Nanobody substitutions against a Bacteroidota 8-oxo-dGTP diphosphatase

The site on this 8-oxo-dGTP diphosphatase from Bacteroidota poses a problem of mixed chemistry. Many glutamates lie among basic and hydrophobic residues, and a binder must make up for the water it displaces from the charged groups.

Target sequence: MLYVTCALIIHQEKILICQRSEKMKLPLKWEFPGGKIEAGESKKDCLIREIKEELHLDIEVNEPLQMVEHHYIDFSLQLFPFVCTVIAGELTPQEHAQAIWVSRQQLMNYDWAEADIPIVKEFLSGNIIKD

Starting nanobody (VHH): DVQLVESGGGLVQAGGSLRLSCAASGFTLSSYYMYWGRQAPGKGREWVSDISNGDGRTYYASSVKGRFTISRDNAKNTLYLQMNNLKPEDTALYYCVKKDSEGRFGEVVWGQGTQVTVSS

Structure prediction before any mutation:
Amino acid sequence: MLYVTCALIIHQEKILICQRSEKMKLPLKWEFPGGKIEAGESKKDCLIREIKEELHLDIEVNEPLQMVEHHYIDFSLQLFPFVCTVIAGELTPQEHAQAIWVSRQQLMNYDWAEADIPIVKEFLSGNIIKD
Amino acid sequence: DVQLVESGGGLVQAGGSLRLSCAASGFTLSSYYMYWGRQAPGKGREWVSDISNGDGRTYYASSVKGRFTISRDNAKNTLYLQMNNLKPEDTALYYCVKKDSEGRFGEVVWGQGTQVTVSS
């Protein structure tokens, strides 16, 4: 069971989405960026660290979204998503094939990793805007 | 076996300089995302600097920009951090990090670190 944080990063009303590289598991699938929680590390601290490592962005971690548990053929995942905003930095993806800012209306046009689909649907339902 | 061995730390007066080395073995350093991190007592881990695999561009935390310089020597499989104009707040355990290319599922390997202590 992997324990992974991910960030739904909002900046100027657009959402950051990242495409996995051809060499990764789930190749070329789209995901929210994040990382594995290290021993002794809070979910928020993990996310701040991982986003800086992967994208060179400084983020504020805001409200959590609903955790997603997903069972792939070769591994199982608990994914802990958070709504985030950009504080500083220039987007510089280190490992992803692409990292782009997209509008809310475009989110369902991408080939999402299966675990991320519930996160996209929760965001689009408007629950995040109110709560 | 994957190993990361840091060296070059020590006690130095404020305004001084140190050069850290991270000797990598068991893998080709230039094939992986590599960075320098640090951890001050009682604080979380902080990303300090990395170098792009592709075009060799360097990136720095704002707290060290202009004072620290990252470099690598692929023939020696070694990552370096030149630290100039050191300040007491730079006191920390400095370590290099290897991250596999699995993105958010990626494993992270940490060196044991080298202590840098900056006296006022």

Numbering is sequential along each chain, with no antibody scheme. All structures and effects come from computational prediction, and nothing is measured in the lab. Each mutant is made from, and compared with, the best design so far, called the parent sequence.

1. Tyrosine 59 to arginine in CDR2 is paired with glutamate 107 to asparagine in CDR3. Tyr59 rests against target His56 and Thr92, and Glu107 forms a salt bridge with target Lys36. Introducing both raises predicted affinity, and this mutant becomes the parent sequence. Arg59 hydrogen-bonds to the target backbone at Glu53 and Thr92 and lies against Gln94, while Asn107 hydrogen-bonds to Lys36. Binder Trp110 gains a hydrogen bond to target Glu38, and binder Asp50 loses one to His56. A more positive binder may suit this acidic surface, but neither substitution can be credited alone.

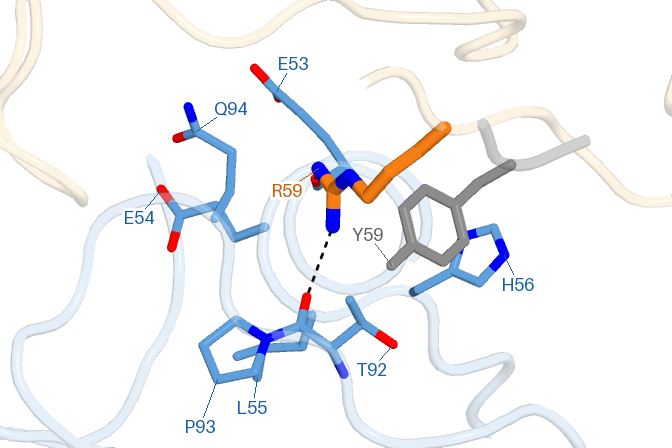
Tyrosine 59 to arginine, with the old side chain gray, the new one orange, and target residues including Glu53, His56, Thr92 and Gln94 blue. In every panel, a dashed line is a polar contact in that particular model; the description keeps to bonds found in a majority of the models.

2. Arginine 104 to glycine alters CDR3. The arginine forms salt bridges with target Glu31 and Asp116, hydrogen-bonds to the backbone of Phe32 and Lys36, and fits against Val4, Gly34 and Leu79. Predicted binding worsens sharply. No reliable complex emerges, probably because glycine gives up both charge pairing and packing.

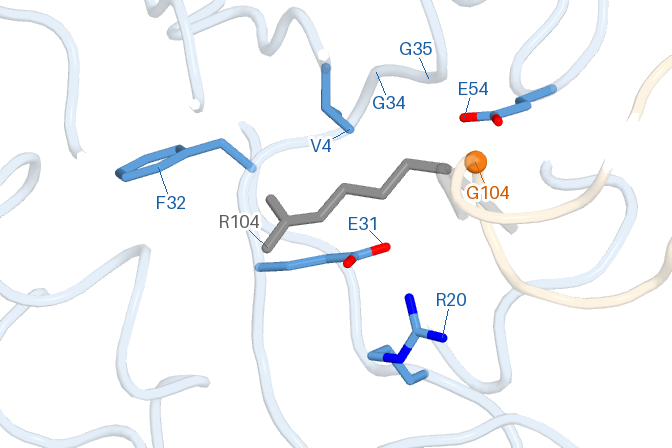
Arginine 104 to glycine, near target Val4, Glu31, Phe32 and Gly34.

3. Glutamate 102 to leucine replaces a CDR3 residue that pairs with target Arg20, contacts Met24 and Lys25, and hydrogen-bonds to the Lys25 backbone. Placed in the parent sequence, it shifts modelled binding very unfavorably. The pose is uncertain, but a likely cause is that leucine cannot replace the carboxylate's polar bonds.

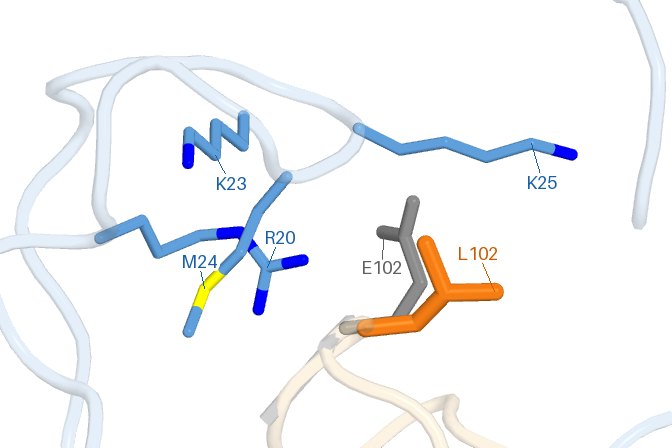
Glutamate 102 to leucine, beside target Arg20, Lys23, Met24 and Lys25.

4. Tyrosine 35 to histidine in CDR1 accompanies glutamate 102 to methionine. Tyr35 leans on target Glu53, and Glu102 pairs with target Arg20. Introducing the two greatly lowers expected affinity, leaving no dependable pose. Losing the carboxylate could suffice, as with leucine, so the histidine's effect is unknown.

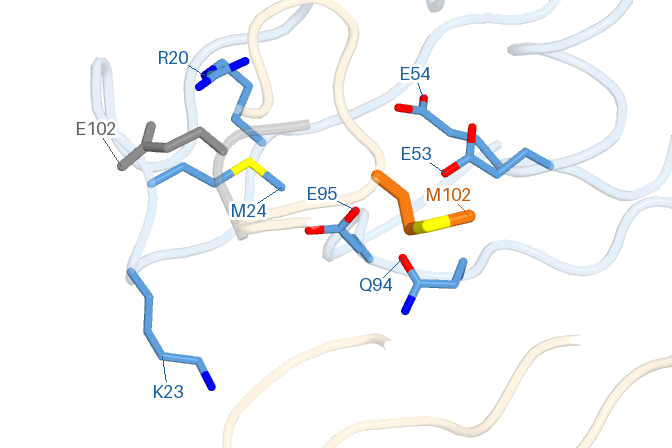
Glutamate 102 to methionine, overlaid on the parent pose near target Arg20, Lys23 and Met24.

5. Lysine 99 to glutamate reverses a CDR3 charge that bridges target Glu50, Glu53 and Glu54. Computed binding becomes far worse. The binder cannot be placed with confidence, plausibly because the acidic cluster repels the new carboxylate.

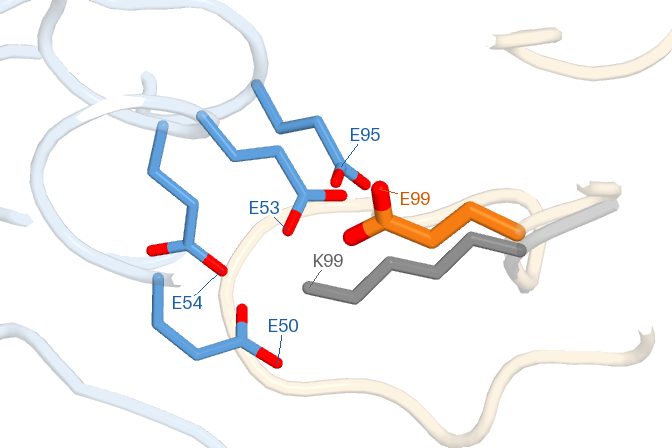
Lysine 99 to glutamate, overlaid on the parent pose near target Glu50, Glu53, Glu54 and Glu95.

6. Aspartate 100 to arginine changes a CDR3 residue that only grazes target Glu95. In the parent sequence, it causes a large unfavorable shift in predicted binding, with no trustworthy pose. The contacts do not explain this, though aspartate may help shape the loop.

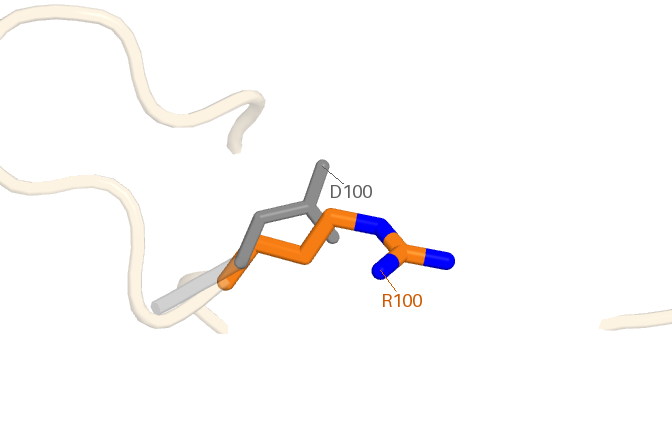
Aspartate 100 to arginine, with no target residue near enough to draw.

7. Lysine 99 to leucine puts a neutral side chain where the amine meets target Glu50, Glu53 and Glu54. Introducing it lowers modelled affinity steeply, and the pose is unresolved. Since leucine adds no negative charge, the salt bridges themselves appear to matter.

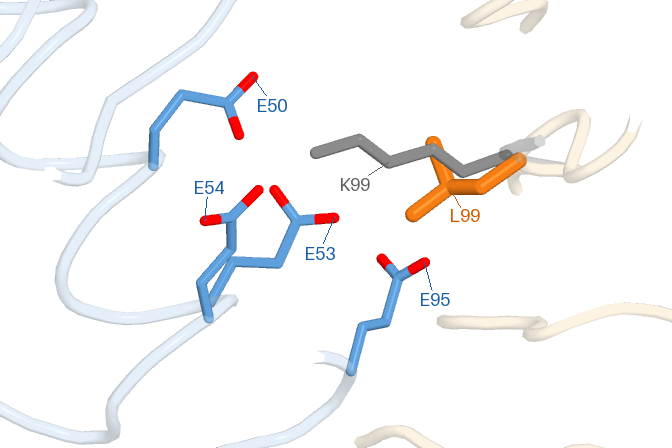
Lysine 99 to leucine, overlaid on the parent pose beside target Glu50, Glu53 and Glu54.

8. Phenylalanine 105 to leucine changes a CDR3 ring nestled among target Leu2, Val4, Arg20, Leu26, Phe75 and Leu77. Predicted binding holds, and the parent sequence keeps phenylalanine. Leu105 still contacts Arg20 and Phe75, and its backbone hydrogen-bonds to target Lys36. A smaller hydrophobic group seems adequate, perhaps helped by that bond.

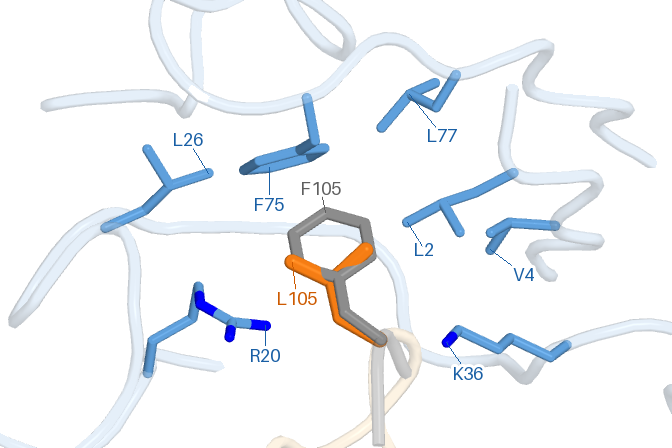
Phenylalanine 105 to leucine, among target residues including Val4, Arg20, Lys36 and Phe75.

9. Arginine 59 to tyrosine comes with serine 101 to glycine in CDR3. Arg59 bonds to the target backbone at Glu53 and Thr92, while Ser101 brushes target Met24 and Glu95. The pair leaves computed binding about where it was and is not carried forward. Tyr59 returns to target His56 and Thr92, and Gly101 remains peripheral. Hydrogen bonds form from binder Tyr33 to the Glu53 backbone and from binder Asp50 to His56, possibly offsetting those that arginine supplies.

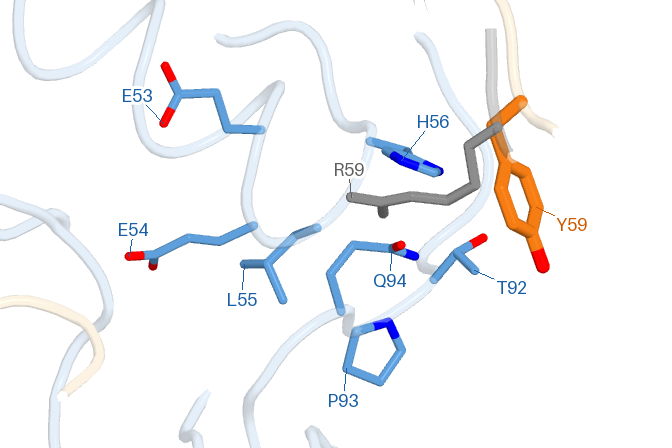
Arginine 59 to tyrosine, near target Glu53, His56, Thr92 and Gln94.

10. Serine 101 to methionine enlarges the residue skimming target Met24 and Glu95. Introducing it keeps predicted affinity roughly level, and serine stays. Met101 lies against Glu95, to which the backbone of binder Glu102 now hydrogen-bonds. The position appears tolerant of size, with little to gain from added contact.

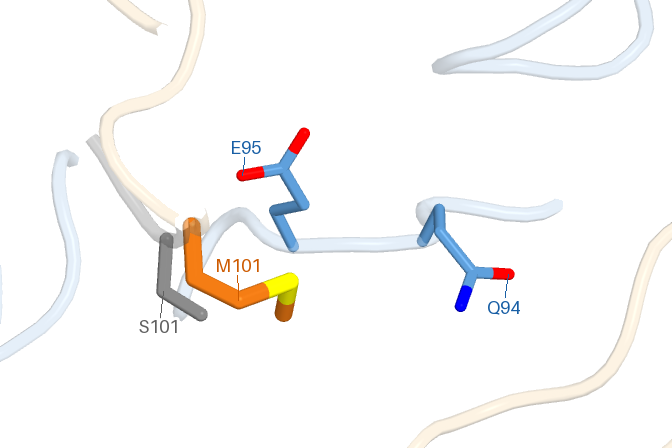
Serine 101 to methionine, beside target Gln94 and Glu95.

11. Lysine 99 to aspartate gives a short acidic side chain to the partner of target Glu50, Glu53 and Glu54. Binding is expected to worsen greatly, and no credible pose results. As with glutamate and leucine, the missing positive charge is the likely cause.

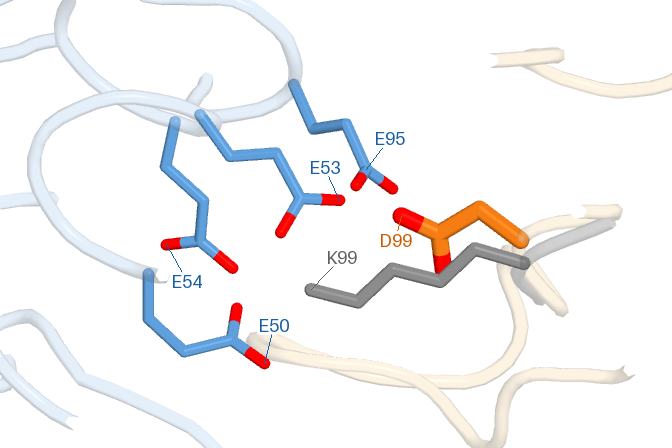
Lysine 99 to aspartate, overlaid on the parent pose near target Glu50, Glu53 and Glu54.

12. Arginine 104 to serine puts a small polar group in place of the side chain reaching target Glu31 and Asp116. In the parent sequence, it shifts modelled binding strongly for the worse, with no settled pose. Serine fares like glycine, which points to lost reach and charge more than to backbone flexibility.

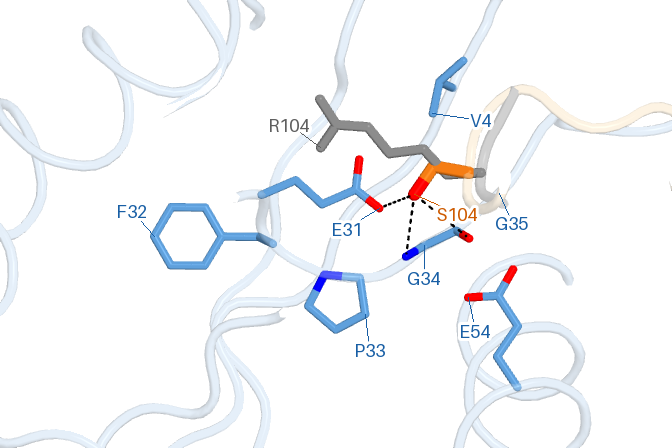
Arginine 104 to serine, near target Val4, Glu31, Phe32 and Gly34.

13. Valine 108 to serine changes a CDR3 residue in marginal contact with target Glu38. Introducing it raises computed affinity, and it joins the parent sequence. Ser108 itself still hardly meets Glu38. Binder Arg45 gains a hydrogen bond to the backbone of target Ala39, binder Asp50 regains one to target His56, and binder Arg59 loses its packing against target Gln94. The benefit may be indirect, through a small change in how the binder sits.

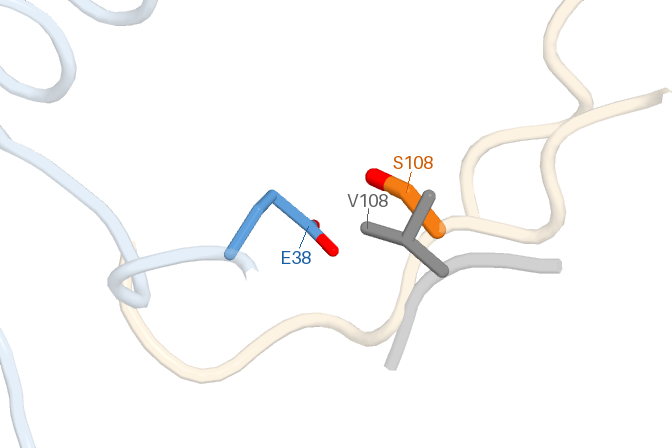
Valine 108 to serine, beside target Glu38.

14. Glycine 106 to alanine adds a methyl group where CDR3 lightly touches target Lys36. Predicted binding improves, and the substitution is carried forward. Ala106 makes the same faint contact. Binder Arg59 trades a hydrogen bond to target His56 for one to the Glu53 backbone. Binder Arg45 and Asp50 lose their recent bonds, and Asp50 approaches the like charge of Glu53. These mixed changes do not explain the gain, though alanine may stiffen the loop.

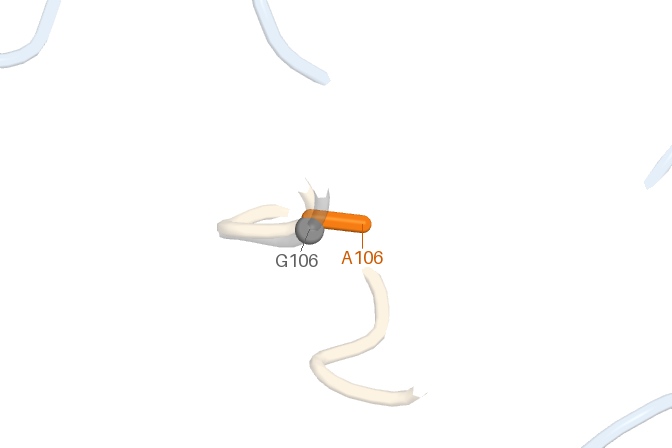
Glycine 106 to alanine, with no target residue close enough to show.

15. Aspartate 55 to glycine alters a CDR2 residue with no consistent target contact. Placed in the parent sequence, it shifts predicted binding far downward, and the pose becomes unreliable. The contacts offer no reason, but glycine might loosen the CDR2 turn.

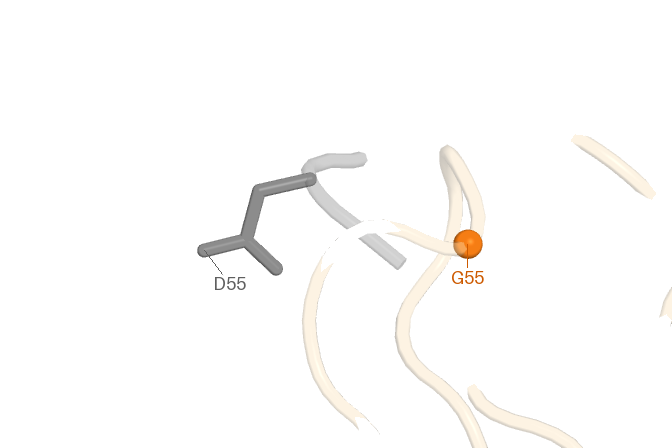
Aspartate 55 to glycine, overlaid on the parent pose with no target residue in drawing range.

The best design is mutant 14, which is predicted to bind far better than the start, with a confidently modelled interface. It carries tyrosine 59 to arginine, glycine 106 to alanine, glutamate 107 to asparagine and valine 108 to serine.

Final sequence: DVQLVESGGGLVQAGGSLRLSCAASGFTLSSYYMYWGRQAPGKGREWVSDISNGDGRTRYASSVKGRFTISRDNAKNTLYLQMNNLKPEDTALYYCVKKDSEGRFANSVWGQGTQVTVSS

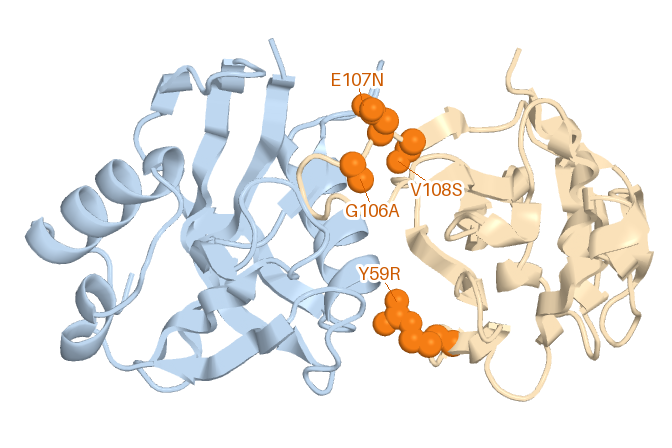
The final complex, with the target pale blue, the binder pale orange, and side chains that differ from the start as orange spheres.

Against this target, the predictions favor a CDR3 that matches charges locally: Lys99 for target Glu50, Glu53 and Glu54, a long, positive Arg104 for target Glu31 and Asp116, and an acidic Glu102 for target Arg20. Binder position 105 accepts either phenylalanine or leucine against the hydrophobic patch, and 101 tolerates varied sizes. Around this core, binder Tyr33, Tyr35, Trp47 and Trp110 supply aromatic packing. The predictions also favor Ala106, Ser108, and Arg59 together with Asn107. They disfavor removing the charge at 99, 102 or 104, as well as arginine at 100 and glycine at 55, even though the aspartates there make little or no contact with the target.